Substitutions in an antibody Fv modelled against a bacterial RidA family protein

The target was a bacterial RidA family protein with the sequence: MQQRIPVITPEAPAAIGPYSQAVRTDSFLFTSGIIPIDIQTGGISEGSIEEHAHLVFRYLSAVAEAAGTCLARAVKVTIFLTDIAHFQQVNAVYTQYFNEPYPARTALQVAALPKGAMIEVEAVILL

The starting heavy and light chains, each numbered sequentially, were: VH: QVQLQQSGPRLVRPSQTLSLTCAISGDSVTRRFAAWSWIRQSPSRGLEWLGRTHYVREWVNKYAVSVESRITVNPDTSRNQFTLQLNSVTPEDTALYYCARSPFTPRKWIVIDYWGQGTLVTVSS VL: QSALTQPASVSGSPGQSITISCTGTSSDVEGIIFVHWYQQHPDKAPKVLLYEGKKRASGVSSRFSGSKSGNTASLTISGLQAEDQADYHCQSLGPGERLVFGGGTKLTVL

Modelled complex:
């Protein structure tokens, strides 16, 4: 019997709509897409694409830890960008949060992201 | 207040294993959002992070590439401590060794907020 | 080889301001946007002064401030005092959530 258990942590942007920060099953954690929200203001944090990428990966790590796992156990990462020209800069940041064996990864350009964000990341992480 | 108290030998012969212990008071080695590190300092290399252990659901270790084939960091939850084991030492491993704590929260990401007192380990015949 | 580069030494007179730099290489640091700073007196363990470039640790004087421009972080000490004579280390994140330190800077107060 599989269960779906929502994950909540004050260390990442709160869910402000009909979604959870993440949902865990028996074997996997599925995170929501995370954008670089400043938790104090509720808007997009100021800064460069690199600073936004760092913030998103730190939030993903906090969500993983709240679920009893860690970012190093990720099996799939999806990176959404409003400008694919940023990919090399995001990749330089990405290498600081992941190591071998690397998760499977998709990166793509989208027309827009919520709140005008430049980057959104979601992950599937082993429990 | 968190305190980290180190113990272990100060002289180790080449090819042997260097083993140090860090006892924790005022905190738990299993504290969420915290990791427990070993760092060494020498005149030629300055401060050098060696590795850490971190408890989530199981122990997760991370090691510096330069020592990853020789190092183990082991927690001991019953004694609330963690150890460094560095195998096959050479005189280049002579250094002042520190244990340390790092939070893993987004606001204090990987800062080292508590250090042990340091243990000078000499590797020589 | 990834490195955070610091000057080996810096000196100043009491009452002056001094700045210590910490610069990353382009291959490892274009994605590193924060630096932590530590002060280490002789025969003592390091202690954190600033984290995330500019946030002061508890009990640290406002004479210590931090800034970042491009790939370089800076620690500024204003109103230099004799007790500021120490070694200063920068630290950031390297590949795979590994920690990396700069080579350290010896501050001499003349």
């Amino acid at each position: 019997m599989q269960q779906r258990i929502p994950v909540i942590t004050p260390e990442a942007p709160a869910a402000i709509g009909p979604y959870s920060q993440a949902v865990r099953t028996d074997s996997f954690l599925f995170t929501s897409g995370i954008i670089p929200i400043d938790i104090q203001t509720g808007g997009i944090s100021e800064g460069s694409i690199e600073e936004h990428a760092h913030l998103v990966f730190r939030y993903l790590s906090a969500v993983a830890e709240a679920a009893g796992t860690c970012l190093a156990r990720a099996v799939k990462v999806t990176i959404f960008l409003t400008d694919i020209a940023h990919f090399q800069q995001v990749n330089a940041v990405y290498t600081q949060y992941f190591n071998e064996p690397y998760p499977a990864r998709t990166a793509l350009q989208v027309a827009a992201l919520p709140k005008g964000a430049m980057i959104e990341v979601e992950a599937v992480i082993l429990l | 207040q968190v305190q980290l108290q180190q113990s272990g030998p100060r002289l180790v012969r080449p090819s042997q294993t260097l083993s140090l212990t860090c006892a924790i008071s005022g905190d738990s080695v299993t504290r969420r959002f915290a990791a427990w590190s070993w760092i060494r300092q020498s005149p030629s290399r300055g401060l050098e992070w060696l590795g850490r252990t971190h408890y989530v659901r199981e122990w997760v270790n991370k090691y510096a590439v330069s020592v990853e084939s020789r190092i183990t960091v082991n927690p001991d939850t019953s004694r609330n401590q963690f150890t460094l084991q560095l195998n096959s030492v050479t005189p280049e491993d002579t250094a002042l060794y520190y244990c340390a704590r790092s939070p893993f929260t987004p606001r204090k990401w990987i800062v080292i907020d508590y250090w042990g007192q340091g243990t000078l380990v000499t590797v020589s015949s | 080889q990834s490195a955070l580069t610091q000057p080996a030494s810096v000196s100043g007179s009491p009452g002056q301001s001094i700045t210590i730099s910490c610069t990353g290489t382009s291959s490892d640091v274009e994605g590193i946007i924060f630096v932590h700073w530590y002060q280490q007196h002789p025969d003592k363990a390091p202690k954190v002064l600033l984290y995330e470039g500019k946030k002061r640790a508890s009990g640290v004087s406002s004479r210590f401030s931090g800034s970042k421009s491009g790939n370089t972080a800076s620690l500024t000490i204003s109103g230099l005092q004799a007790e500021d004579q120490a070694d200063y280390h920068c630290q950031s994140l390297g590949p795979g959530e590994r920690l990396v330190f700069g080579g350290g800077t010896k501050l001499t107060v003349l």

All structures and binding effects described here were predicted by computation, and none was measured.

The first mutant carried heavy R57→F, which was predicted to reduce binding sharply relative to the starting design, the initial reference. In CDR-H2, the arginine had rested against target G68, close to the like charge of target R24. Removing that repulsion might have seemed helpful, but the mutant could not be placed reliably on the target, and the old contacts did not explain the loss.

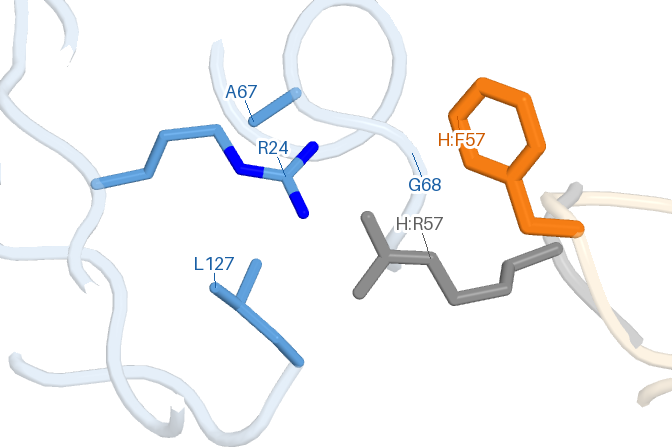
Heavy R57→F near target R24 and G68, with the old side chain in gray, the new one in orange and target residues in blue. Each close-up shows one of several predicted models, with close polar atoms joined by dashes; some don't hold up in repeat predictions, and the text doesn't count them.

After heavy V56→Y and heavy P106→R together, predicted binding was much weaker. The valine had lain against target G68 and T69, while the CDR-H3 proline sat among target E11, R58, Y59 and A62 and made a backbone hydrogen bond to R58. No dependable complex emerged. Either larger side chain may have crowded its site, and their effects could not be separated.

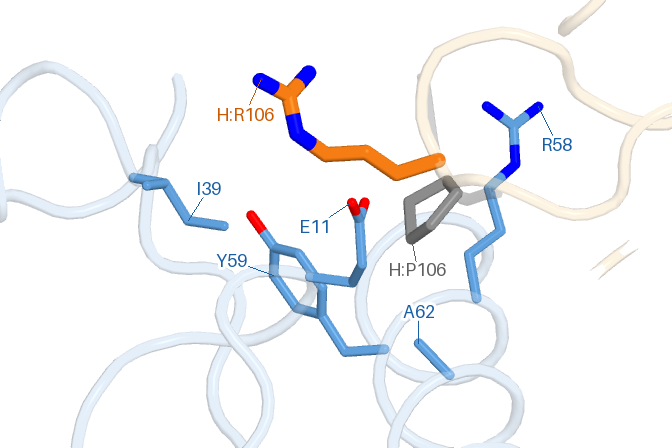
Heavy P106→R, laid onto the reference pose, among target E11, R58, Y59 and A62.

Against the reference, heavy F33→L with heavy T105→P was predicted to make a far poorer binder. The CDR-H1 phenylalanine had covered target E11, A62 and E65, whereas the CDR-H3 threonine only grazed E11. The mutant had no well-defined binding mode, perhaps because leucine lacked the broad face of the ring or because proline distorted CDR-H3.

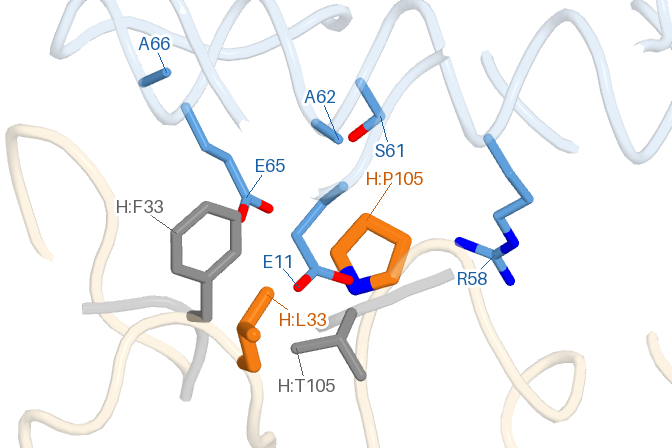
Heavy F33→L and T105→P beside target E11, A62 and E65.

The computed effect of heavy P106→N with heavy R107→F was a large reduction in target engagement. Heavy R107 had made no consistent contact, so suspicion fell on the proline, which both fitted against the target and presumably stiffened its loop. With two substitutions and no trustworthy model of the complex, however, an indirect role for the arginine remained possible.

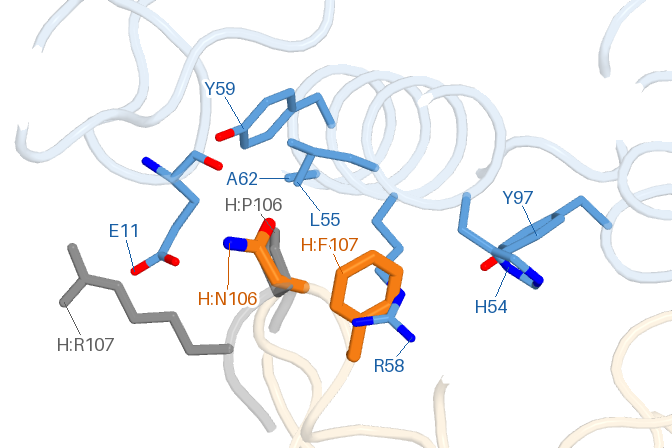
Heavy P106→N and R107→F, laid onto the reference pose, with target E11, H54, R58 and Y59.

The predicted outcome of light G31→R was a severe loss of binding. This CDR-L1 glycine had brushed target E50, H54, V93 and Q96. Arginine could in principle have paired with E50, but no convincing complex formed, suggesting that the position lacked room for a long side chain or needed the backbone freedom of glycine.

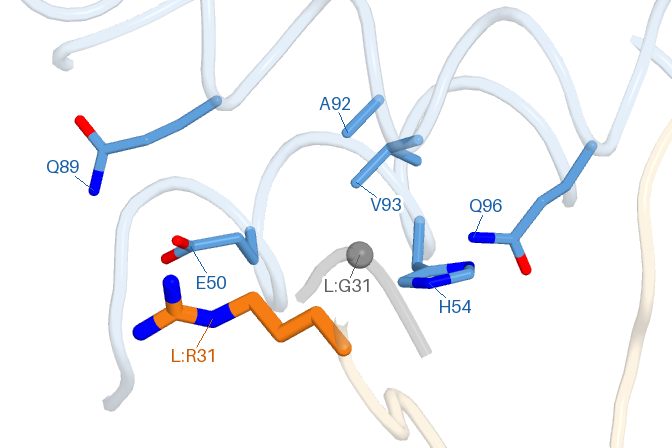
Light G31→R, laid onto the reference pose, near target E50, H54, V93 and Q96.

In the next mutant, heavy V56→L and heavy P106→K were expected to weaken binding greatly. Its placement was too uncertain to show what replaced the contacts of valine with target G68 and T69, or of proline around target R58. All three mutants lacking heavy P106 had now fared badly, which implicated the proline, although each also carried a second substitution.

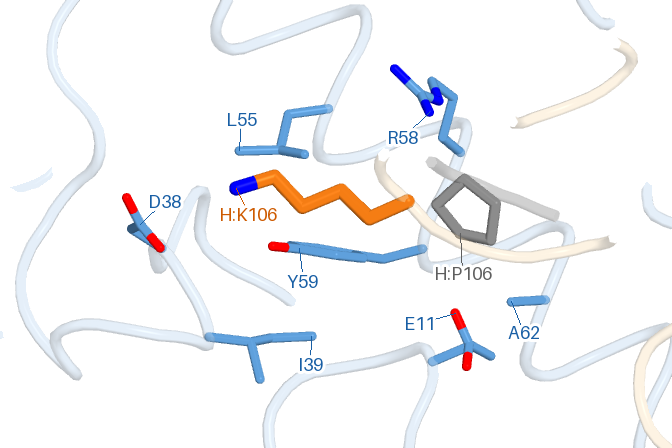
Heavy P106→K among target E11, R58, Y59 and A62.

Modelled binding after heavy F33→Y was improved, and this mutant became the reference. Tyrosine preserved the packing against target E11, A62 and E65 and added a hydrogen bond to target T9. Elsewhere, light I32 lost contact with target Q96. The gain plausibly came from a hydroxyl that reached a polar partner while the ring kept its seat.

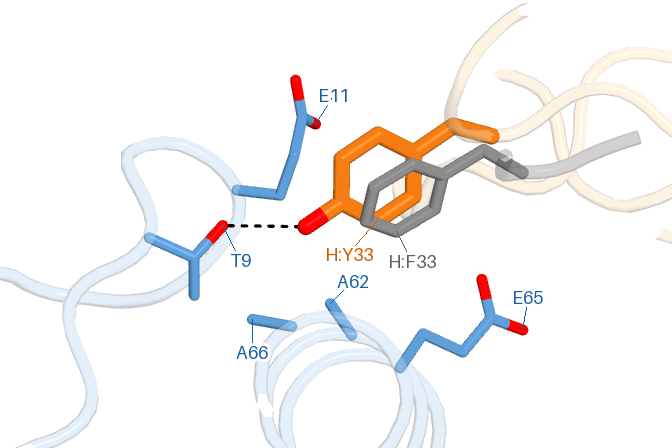
Heavy F33→Y with target T9, E11, A62 and E65.

Against the new reference, heavy H54→F with light R98→E was predicted to leave a much poorer binder. The CDR-H2 histidine had hydrogen-bonded to target E65, and the CDR-L3 arginine had only just reached target N99. Phenylalanine could not supply that bond, and glutamate reversed a charge, but without a reliable structure neither could be singled out.

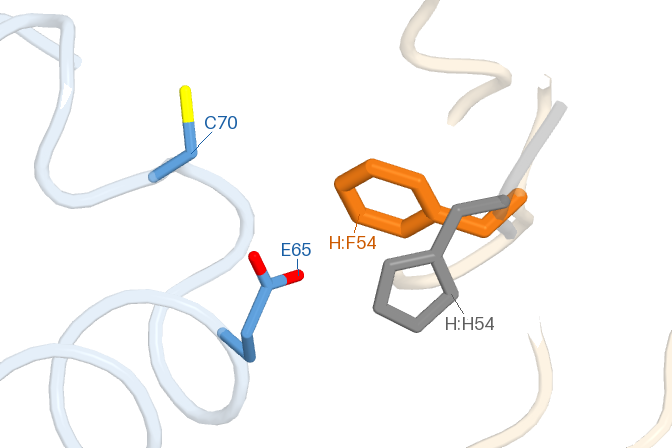
Heavy H54→F beside target E65 and C70.

The effect of heavy T105→F with light L93→I was a steep fall in computed engagement. In the reference, the threonine leaned on target E11 and the CDR-L3 leucine on target Q96 and Y97. The mutant found no settled position. A bulky ring in CDR-H3 or the altered branching of isoleucine could each have spoiled the fit.

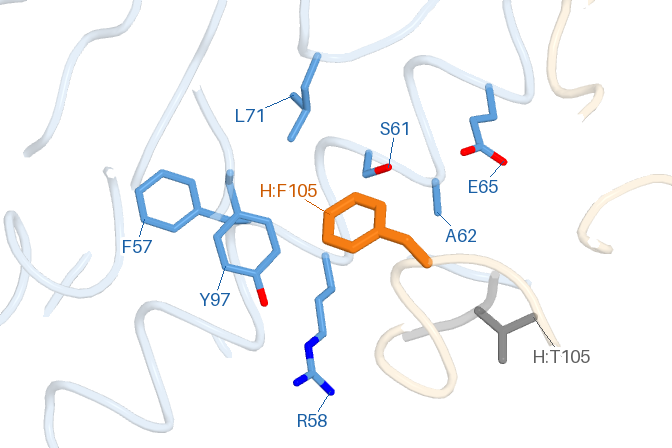
Heavy T105→F, laid onto the reference pose, near target R58, S61, E65 and Y97.

The outcome of heavy Y33→R was a loss in predicted binding. Arginine formed a salt bridge with target E11 but gave up target T9, A62 and E65, and the binder shifted. Heavy R57 gained a hydrogen bond to the backbone of target A66, and light E97 gained one to target S61 while approaching the like-charged target E65. Meanwhile heavy P106 parted from target A62, and heavy W109 from target S61 and Y97. The new polar contacts apparently did not repay the lost packing.

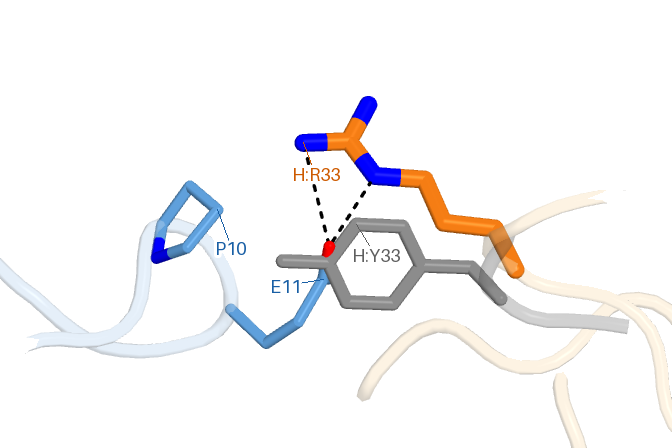
Heavy Y33→R with target P10 and E11, the reference binder laid onto the new pose.

In this binder, heavy R57→L was predicted to reduce binding drastically. Like phenylalanine before it, leucine removed the positive charge near target R24 and yielded no credible complex. The position seemed to tolerate hydrophobic replacements poorly, for reasons the contacts did not reveal.

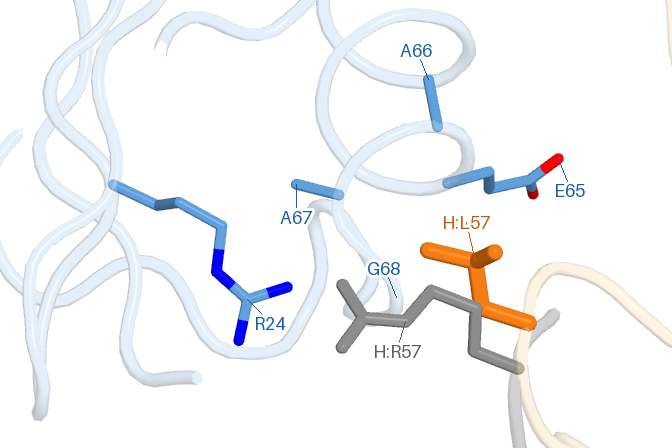
Heavy R57→L near target R24, A66 and G68.

Predicted binding after light E52→D was essentially unchanged, and the reference kept its glutamate. Both acids formed a salt bridge from CDR-L2 to target R58, whose long, flexible side chain could probably accommodate a partner shorter by one methylene.

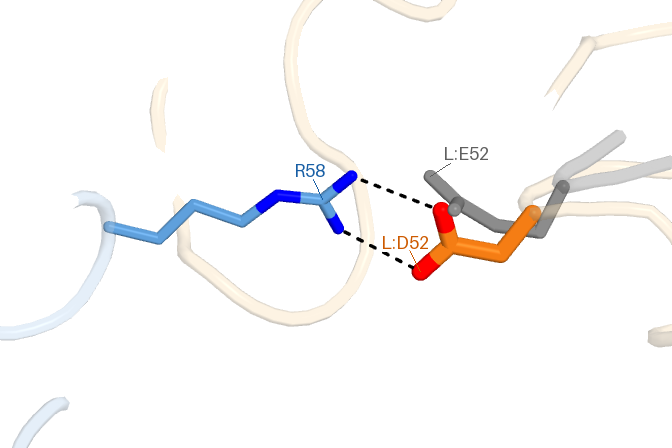
Light E52→D beside target R58.

Against the reference, heavy W109→Q was expected to give a far weaker binder. The CDR-H3 tryptophan had been nestled against target R58, S61 and Y97, and the mutant could not be positioned with any certainty. A flexible, polar glutamine was presumably a poor substitute for that flat aromatic surface.

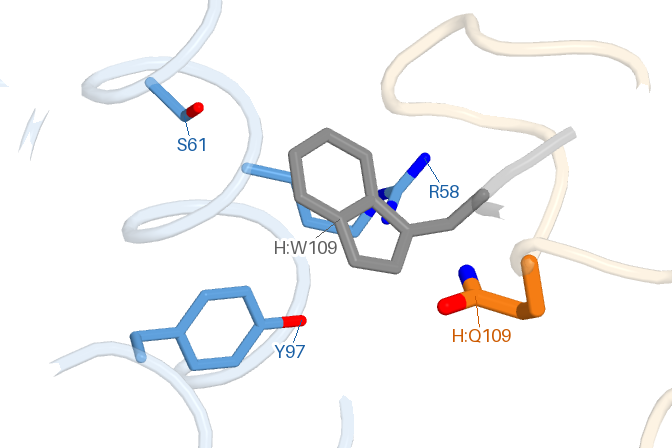
Heavy W109→Q with target R58, S61 and Y97.

The modelled effect of light G31→K was greatly diminished engagement. The glycine made only a glancing contact with target Q96 in the reference, yet lysine, like arginine, left no clear binding mode. Both results pointed to limited space or a special backbone shape, although intolerance of positive charge could not be excluded.

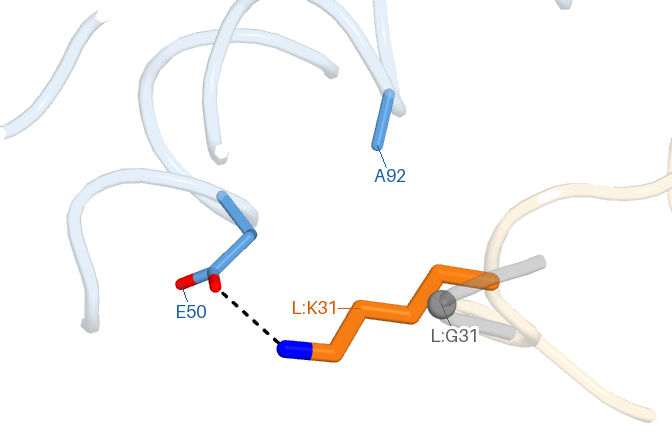
Light G31→K near target E50 and A92.

The outcome of heavy W109→Y was an improvement in predicted engagement, and the substitution joined heavy Y33 in the reference. Tyrosine retained the contacts with target R58, S61 and Y97 and added a hydrogen bond to S61, while heavy V60 came to rest on target C70. Taken with the glutamine result, this suggested that a polar group helped here when an aromatic ring was preserved.

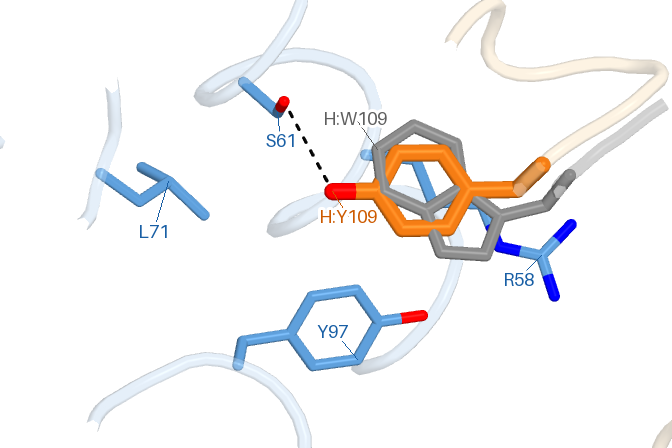
Heavy W109→Y with target R58, S61, L71 and Y97.

In this background, heavy F104→R with light E30→S was predicted to boost binding, and both were carried forward. The CDR-H3 phenylalanine had merely skimmed target S61 and E65, whereas arginine lay against E65 and formed a salt bridge with it. In CDR-L1, glutamate had scarcely reached target A92, whereas the smaller serine fitted against target A92 and V93, hydrogen-bonded to target Q96 and made a backbone hydrogen bond to target H54. Light F34 also gained contact with target E51. In exchange, hydrogen bonds were lost from the heavy Y33 backbone and heavy H54 to target E65, and from heavy Y109 to target S61. Either substitution, or both, could have produced the gain.

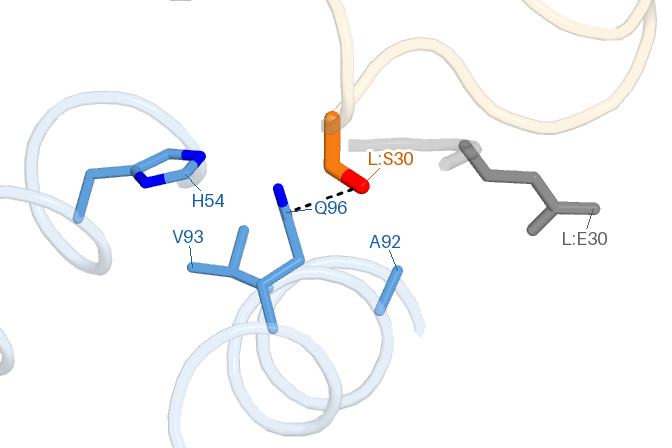
Light E30→S with target H54, A92, V93 and Q96, the preceding binder laid onto the new pose.

The best design overall thus combined heavy F33→Y, F104→R and W109→Y with light E30→S. Its interface was modelled with confidence, and it was predicted to bind far better than the starting design.

Its sequences were: VH: QVQLQQSGPRLVRPSQTLSLTCAISGDSVTRRYAAWSWIRQSPSRGLEWLGRTHYVREWVNKYAVSVESRITVNPDTSRNQFTLQLNSVTPEDTALYYCARSPRTPRKYIVIDYWGQGTLVTVSS VL: QSALTQPASVSGSPGQSITISCTGTSSDVSGIIFVHWYQQHPDKAPKVLLYEGKKRASGVSSRFSGSKSGNTASLTISGLQAEDQADYHCQSLGPGERLVFGGGTKLTVL

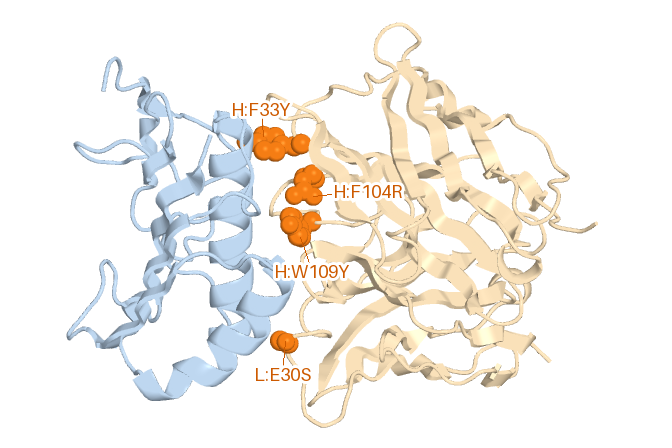
The final complex, with the target in pale blue, the binder in pale orange and side chains differing from the start as orange spheres.

Taken together, the predictions favored aromatic packing along the target helix from R58 to E65, supported by complementary charges. Tyrosine was the preferred residue tried at heavy 33, where it covered target E11, A62 and E65 and reached T9, and at heavy 109, where it met target R58 and Y97. Proline at heavy 106 sat against the same helix. Either acid at light 52 served target R58, while heavy R104 and the light framework residue K68 paired with target E65 and E51, respectively.

At the edges, the favored design placed heavy V56, R57 and V60 against the target loop from G68 to C70, and the hydrophobic light I33 and F34 around target E51 and H54. It had small residues at light 30 and 31, and backbone hydrogen bonds from light L93, G96 and E97 to target T95 and Q96. The predictions argued against removing the rings at heavy 33 and 109, introducing hydrophobic residues at heavy 57 or placing long basic side chains at light 31. On the less direct evidence of double mutants, they also argued against replacing heavy P106.